# Tuning a minibinder against a bacterial phosphoesterase

The target is a bacterial phosphoesterase, possibly a single domain: MRIAVISDTHDHIANLRAAVTYCNSYQVGLIIHCGDLVSPFMLSELAAFGGAVHLVYGNNPGDKHLISQFCGTRFPGLTHHGDFGALEAAGLKFAFTHYPQLARGMAAQGNFDVVCCGHNHRYQVEKIGETLLINPGELLGKDDQPGFAVLDALSRQVERVEIGDRRQAGVDGK

The starting minibinder has 66 residues: MDENFYYYAYRAGLDAARRGREEPVPSPELRRRFSPEELRRLRELARIYREKIREFFGDELPRYYQ

Folding the sequences together gives this model.
């Protein structure tokens, strides 16, 4: 099973749509979104994914009332965990939170196989003890190439998937 | 750009959609906080949010934001 880790979308509709299209086309079975969605209509973009989606709030939690109200109801494939999430998939224990400092602390505890975060808009994958810590960077493309991470659960290899062009920061992406 | 910029634009667009305004109006706090250029960009994005909010909610918008 391949698991997508996505964060800091900030309502960039085109980049989120491209990410979901990739996930549907490339055998991704699960999406973990580590926060910073603003509008409830962004949930409809995530709902186009054929598998389950799990979300947490970031520091820009958006319209929290409608986002949490619509997950599991209007969009039954979307599960919102509030500020901290955990799940088991493909024999791996996942924790996810928006904040890298909290994620690093959880990874250091050794209770999870994978810990996911976001917030700082920087792609980073590191191993802390036996735990894999994944920050997928940003879908927004504010500070870096817009993209996300894909974990292969069997190999534990993490691939960075780049999508769309950078904002006019000078990267030739066509 | 302030990392809350999208949220502020969303709130301005939501307010415009609820009130039936064509032009979003940033709050007085935002007008003090942002430069004229940032406010122009915020209003542009808020107009996009207004349209998306109207498309997504239609006539049900007041029901969700009582």
């Amino acid at each position: 099973m391949r698991i997508a880790v996505i964060s800091d979308t900030h309502d960039h509709i085109a980049n989120l749509r491209a990410a979901v299209t990739y996930c549907n086309s490339y055998q991704v079975g699960l999406i973990i979104h580590c926060g910073d969605l603003v509008s409830p209509f962004m949930l409809s973009e995530l709902a186009a994914f054929g598998g389950a989606v799990h979300l947490v709030y970031g520091n820009n939690p958006g319209d929290k009332h409608l986002i949490s109200q619509f997950c599991g109801t209007r969009f039954p494939g979307l599960t919102h965990h509030g500020d901290f999430g955990a799940l088991e998939a493909a024999g791996l224990k996942f924790a996810f939170t928006h904040y890298p400092q909290l994620a690093r602390g959880m990874a250091a505890q050794g209770n999870f196989d994978v810990v996911c975060c976001g917030h700082n808009h920087r792609y980073q994958v590191e191993k802390i003890g036996e735990t894999l810590l994944i920050n997928p960077g940003e879908l927004l493309g504010k500070d870096d190439q817009p993209g996300f991470a894909v974990l292969d659960a069997l190999s534990r290899q993490v691939e960075r998937v780049e999508i769309g062009d950078r904002r006019q920061a000078g990267v030739d992406g066509k | 750009m302030d990392e809350n910029f999208y949220y502020y634009a969303y709130r301005a667009g939501l307010d415009a959609a609820r009130r039936g305004r064509e032009e979003p109006v940033p709050s007085p706090e935002l007008r003090r906080r942002f430069s004229p250029e940032e406010l122009r960009r915020l209003r542009e994005l808020a107009r996009i949010y207004r349209e998306k909010i109207r498309e997504f909610f239609g006539d049900e918008l007041p029901r969700y934001y009582q």

The target site combines a hydrophobic patch (Pro40, Phe41, Leu66, Phe70) with loops bearing the acidic Asp11 and Asp63. The binder initially meets it with helices 1 and 3 and both terminal loops.

All structures and outcomes here are computed predictions about the interface, not measurements. Each variant mutates the running best, and its mutations carry forward only if it takes over that role.

## Glu22Arg/Tyr49Trp/Lys52Arg

What would you expect Glu22Arg/Tyr49Trp/Lys52Arg to do to binding?

Result: Probably weaken it. Binder Tyr49 and Lys52 originally both touch target Phe41, but the variant cannot be placed reliably, leaving the cause unclear.

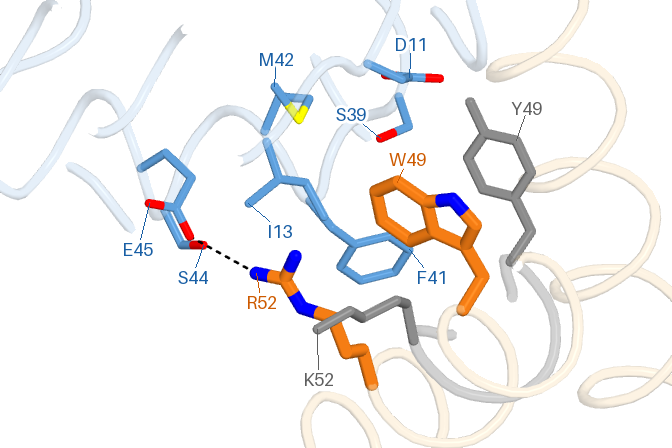
Tyr49Trp and Lys52Arg near target Asp11 and Phe41, with old side chains gray, new ones orange and target residues blue. In every panel, a dashed line is a polar contact in that particular model; the text follows the consensus of the predictions, so the two can differ.

## Glu3Leu/Asn4Leu

Would Glu3Leu/Asn4Leu hurt how the binder sticks?

Result: Yes, it's predicted to hurt badly. No dependable pose emerges. Binder Glu3 hydrogen-bonds to target Asn59, which a leucine side chain cannot do, though either mutation could be responsible.

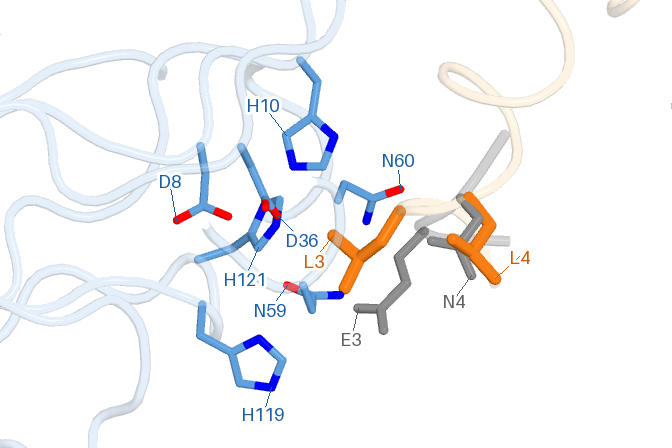
Glu3Leu/Asn4Leu overlaid on the earlier pose, near target Asn59 and Asn60.

## Phe57Asp

If you tried Phe57Asp, what would you anticipate?

Result: A steep predicted decline. Binder Phe57 rests against target Leu66 and Phe70, where a charge is probably costly to bury. The variant's placement is uncertain.

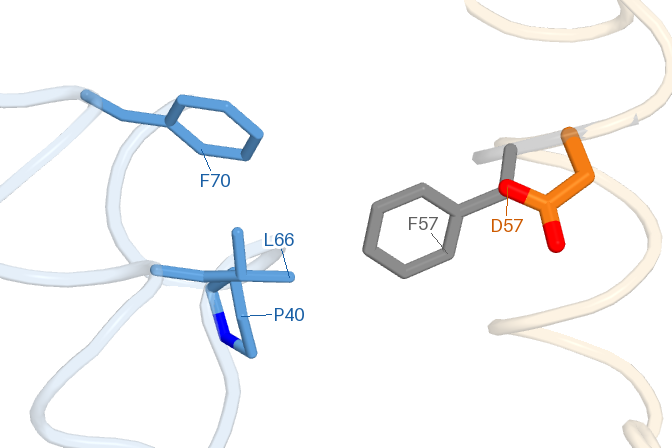
Phe57Asp overlaid on the earlier pose, near target Pro40, Leu66 and Phe70.

## Tyr49Asn

What might Tyr49Asn do to binding strength?

Result: Probably strengthen it, making this the running best. The smaller side chain gives up a hydrogen bond to target Asp11 but still touches Phe41. The binder shifts, bringing its Phe57 against target Pro40 and its Pro62 against target Leu66. That fit may outweigh lost contacts elsewhere and binder Lys52 nearing the similarly charged target Arg17.

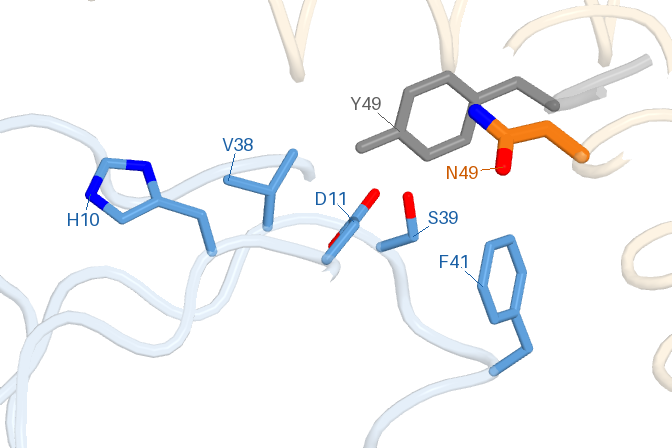
Tyr49Asn near target Asp11 and Phe41.

## Asn4Tyr/Ile48Val/Asn49Tyr

Would Asn4Tyr/Ile48Val/Asn49Tyr loosen the binder's hold?

Result: Yes, a large loss is predicted, with no trustworthy pose. Binder Tyr49 is tolerated in the starting design, so its return seems an incomplete explanation. Added bulk near target Asn60 may contribute.

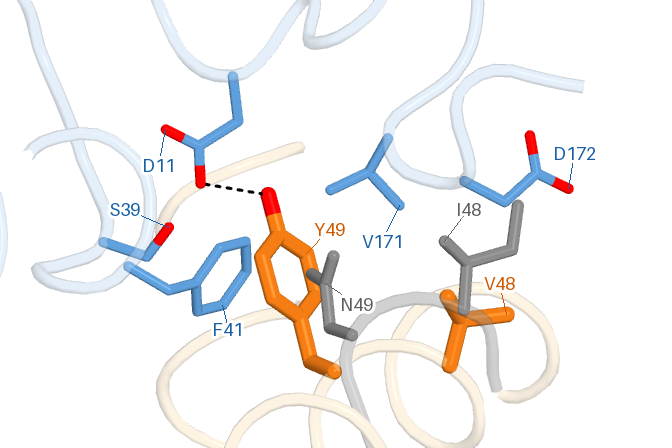
Asn49Tyr and Ile48Val with target Asp11, Phe41 and Val171.

## Ala12Leu/Glu44Gln/Lys52Arg

What outcome would you anticipate from Ala12Leu/Glu44Gln/Lys52Arg?

Result: A predicted improvement, and all three carry forward. Binder Arg52 keeps lysine's contacts with target Ile13 and Phe41, but its charge no longer sits close to target Arg17. Binder Tyr6 also gains contact with target Asp11. The other two positions make no lasting contact, yet no single mutation can take the credit.

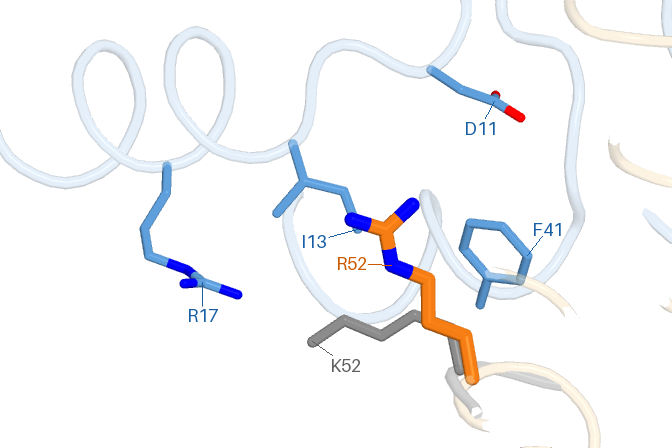
Lys52Arg near target Ile13, Arg17 and Phe41.

## Leu45Ile

What, if anything, should Leu45Ile do to binding?

Result: Probably weaken it. Neither residue consistently touches the target, but binder Tyr6 loses contact with target Asp11. Isoleucine branches near the backbone and may suit helix 3 less well.

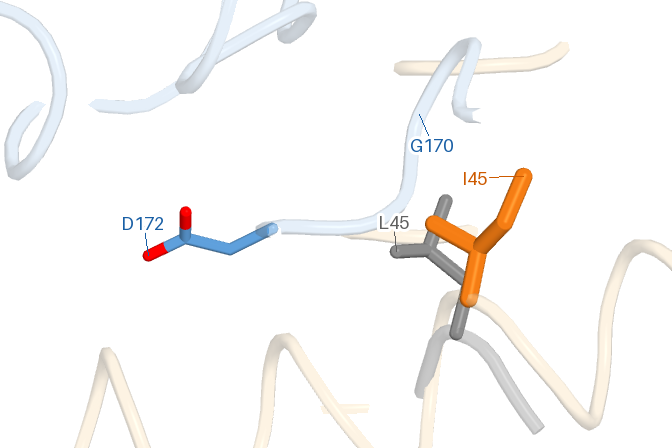
Leu45Ile near target Gly170 and Asp172.

## Gln44Arg/Leu45Arg/Ile53Thr

Would Gln44Arg/Leu45Arg/Ile53Thr hurt binding?

Result: Yes, it's predicted to. Binder Arg45 gains a salt bridge to target Asp172 and a hydrogen bond to the target Asp11 backbone. However, threonine only grazes target Phe41, where isoleucine fits closely, and binder Arg52 approaches target Arg17. Lost packing and repulsion may outweigh the new bonds.

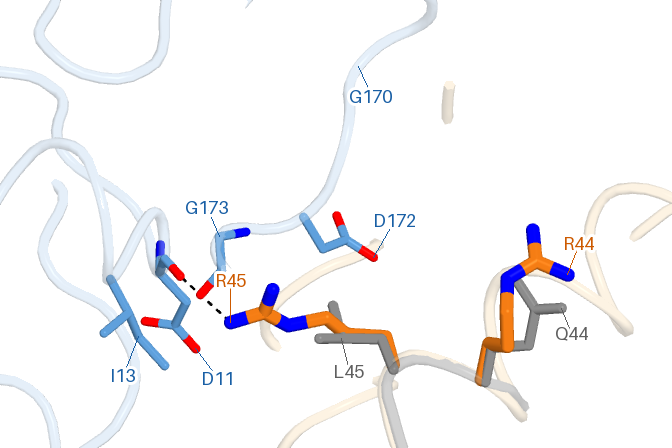
Leu45Arg and Gln44Arg near target Asp11 and Asp172.

## Met1Arg

If you tried Met1Arg, what would follow?

Result: Essentially no predicted change, so it is not kept. Either residue merely brushes target Lys142.

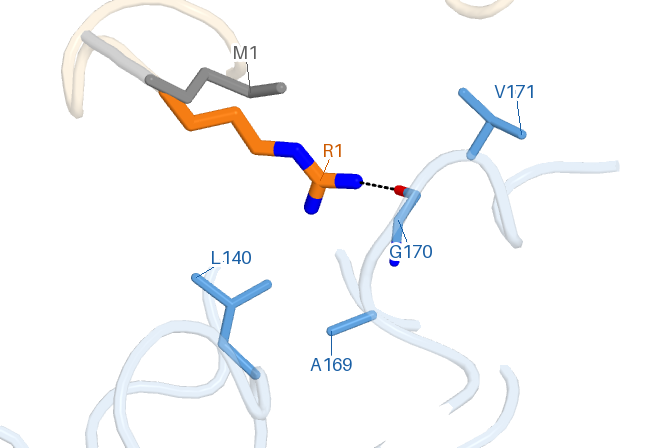
Met1Arg with target Leu140 and Val171.

## Arg63Tyr

What would you expect Arg63Tyr to do to binding?

Result: Probably nothing. This binder loop position has no lasting target contact with either side chain, and the running best stands.

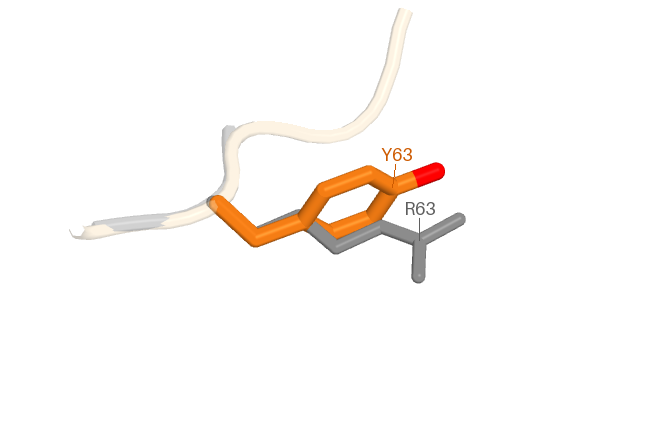
Arg63Tyr, with no target residue close enough to draw.

## Ala17Leu

Would Ala17Leu hurt how the binder sticks?

Result: No, it's predicted to help, and it carries forward. Leucine makes no steady target contact, so it may act by adjusting the binder's own packing. Binder Tyr10 trades target Asp63 for Phe41, binder Arg11 forms a salt bridge with that aspartate, and binder Tyr64 replaces Pro62 against target Leu66.

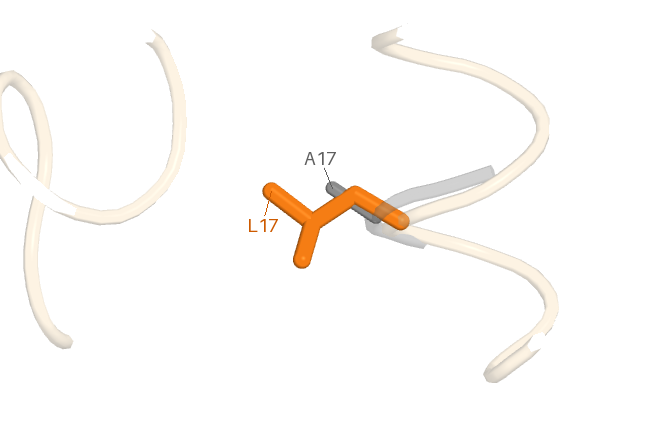
Ala17Leu, with no target residue within drawing range.

## Ile53Leu

What would you anticipate from Ile53Leu?

Result: A predicted decline. Leucine still touches target Phe41, but binder Tyr10 leaves that ring and returns to target Asp63. Shape seems to matter here as well as hydrophobicity.

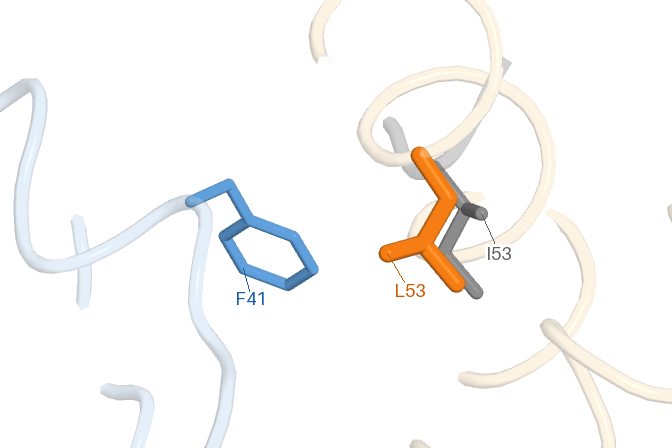
Ile53Leu beside target Phe41.

## Arg41Ile

How might Arg41Ile affect binding?

Result: Probably weaken it. Binder Arg41 only skims target Val171, so the cost may be indirect. Binder Tyr10 again swaps target Phe41 for Asp63, and binder Arg11 loses its salt bridge.

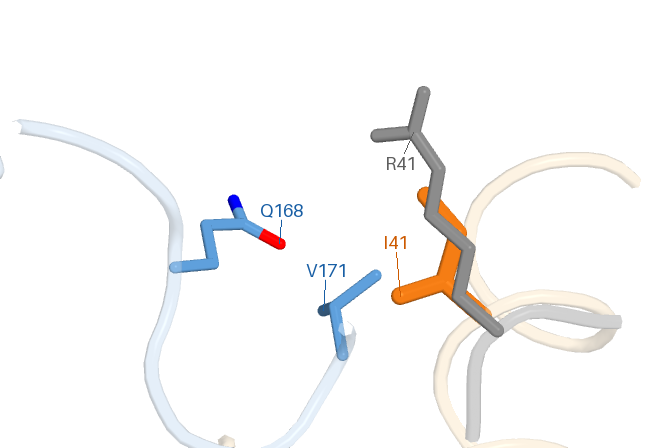
Arg41Ile near target Gln168 and Val171.

## Glu3Tyr/Arg52Lys/Tyr65Phe

Would Glu3Tyr/Arg52Lys/Tyr65Phe harm binding?

Result: Yes, harm is predicted. Binder Tyr3 reaches target His10 and His121, but glutamate's hydrogen bond to target Asn59 is gone. Binder Phe65 lacks the hydroxyl to bond with target Asp63, and binder Lys52 sits near target Arg17. The binder's Tyr10 and Arg11 also revert, so blame cannot be assigned.

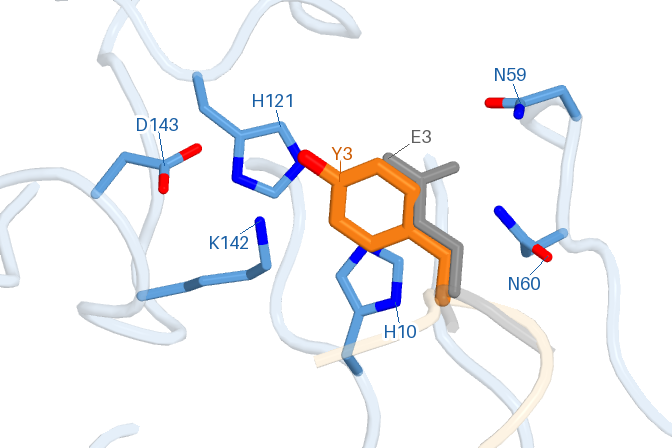
Glu3Tyr near target His10, Asn59 and His121.

## Met1Phe/Tyr7Ser/Tyr65Ile

If you tried Met1Phe/Tyr7Ser/Tyr65Ile, what would you anticipate?

Result: A predicted decline. Binder Phe1 gains contact with target Lys142, but serine cannot match tyrosine's coverage of target Val38, Gly62 and Asp63. Binder Ile65 lets go of target Asp63 and Leu66, and the binder's Arg11 bridge breaks. Together these losses probably dominate.

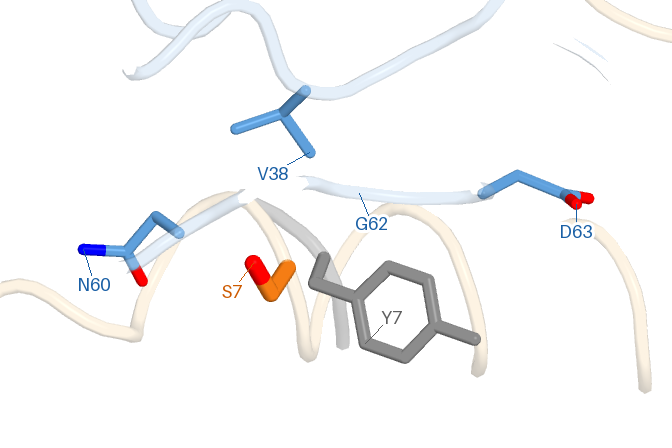
Tyr7Ser near target Val38, Gly62 and Asp63.

## Tyr10Thr

What should Tyr10Thr do to binding strength?

Result: Probably weaken it greatly. Threonine hydrogen-bonds to target Asp11 and still touches Phe41, but loses target Ser39 and Pro40. The binder shifts, and its Glu3, Tyr6 and Tyr7 each lose a contact. Despite some new interactions, the large ring appears necessary to seat helix 1.

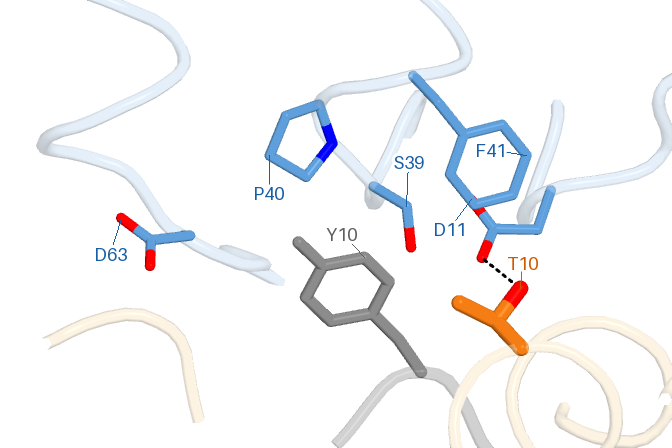
Tyr10Thr near target Asp11, Ser39, Pro40 and Phe41.

## Asn4Gly/Pro62Asp

Would Asn4Gly/Pro62Asp hurt the binder's hold?

Result: No, it's expected to help, and this becomes the running best. The contacts don't explain why: binder position 4 still grazes target Asn60, and binder position 62 has no steady partner. Both mutations could give the loops more freedom.

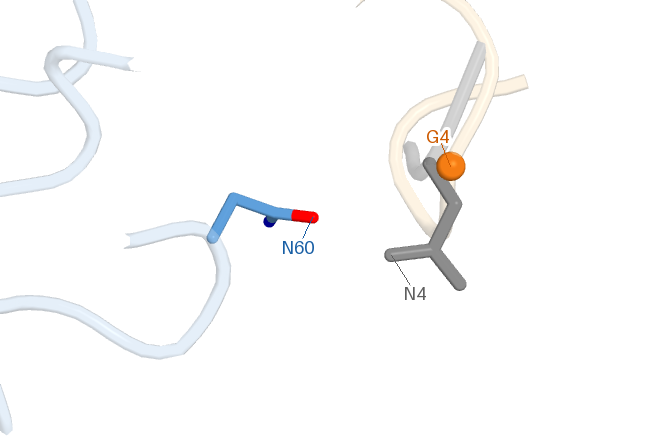
Asn4Gly beside target Asn60.

## Arg11Asn/Gln44Asp

What outcome would you anticipate from Arg11Asn/Gln44Asp?

Result: A predicted decline. The short, neutral asparagine loses the salt bridge to target Asp63, and binder Tyr7 and Tyr65 lose their hydrogen bonds to it too. That is a plausible cause, though Gln44Asp may contribute, since aspartate suits helices poorly.

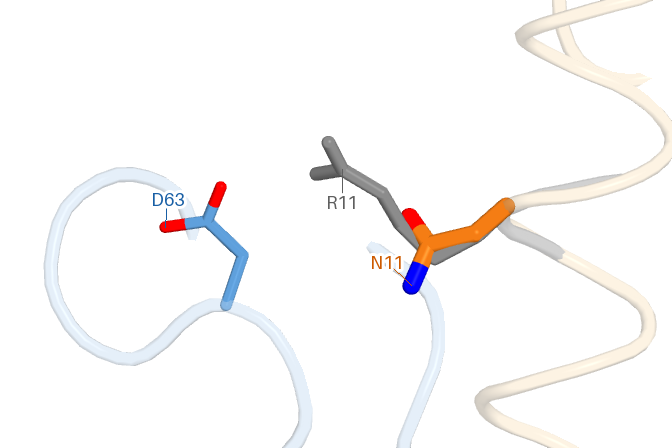
Arg11Asn near target Asp63.

## Gln44Glu

What, if anything, would Gln44Glu do to binding?

Result: Probably nothing, so glutamine stays. A glancing contact with target Val171 gives way to an equally faint one with target Lys174.

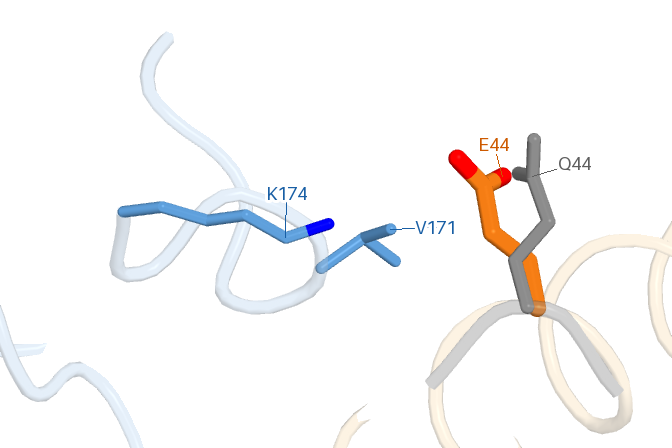
Gln44Glu near target Val171 and Lys174.

## The overall best

The overall best carries Asn4Gly/Ala12Leu/Ala17Leu/Glu44Gln/Tyr49Asn/Lys52Arg/Pro62Asp. Its interface is confidently modelled, and it is predicted to bind far better than the starting design.

Its sequence is: MDEGFYYYAYRLGLDALRRGREEPVPSPELRRRFSPEELRRLRQLARINRERIREFFGDELDRYYQ

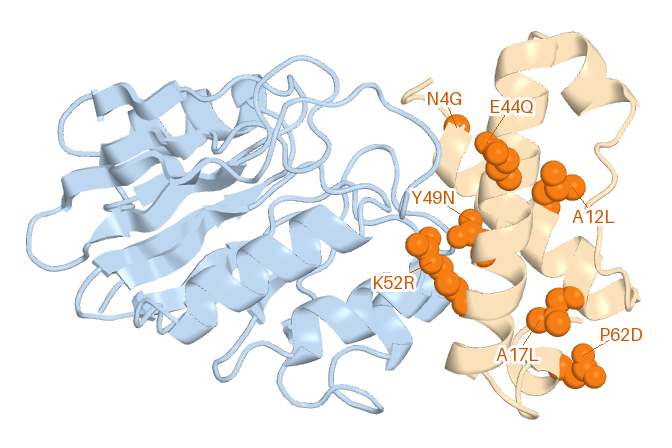
The final complex, with the target pale blue, the binder pale orange and side chains that differ from the start as orange spheres.

## What this target wants

The predictions favor aromatic cover for the hydrophobic patch. Binder Tyr10 lies over target Ser39, Pro40 and Phe41, while binder Phe56, Phe57 and Tyr64 surround target Phe70. Binder Tyr6 extends the interface to target His10 and Leu140. Around target Phe41, fit appears to count, with the binder faring best with a compact Asn49, a branched Ile53 and a long Arg52.

They also favor polar partners for target Asp63: a positive charge at binder position 11 and tyrosine hydroxyls at binder positions 7 and 65. Binder Leu17 seems to support that arrangement from outside the interface.

The changes to avoid in the binder, on these predictions, are an acidic residue at 57, a small one at 10, and swapping the isoleucine at 53 even for leucine. Peripheral positions deserve care too, since isoleucine at binder position 41 or 45 is predicted to weaken binding without any steady target contact of its own.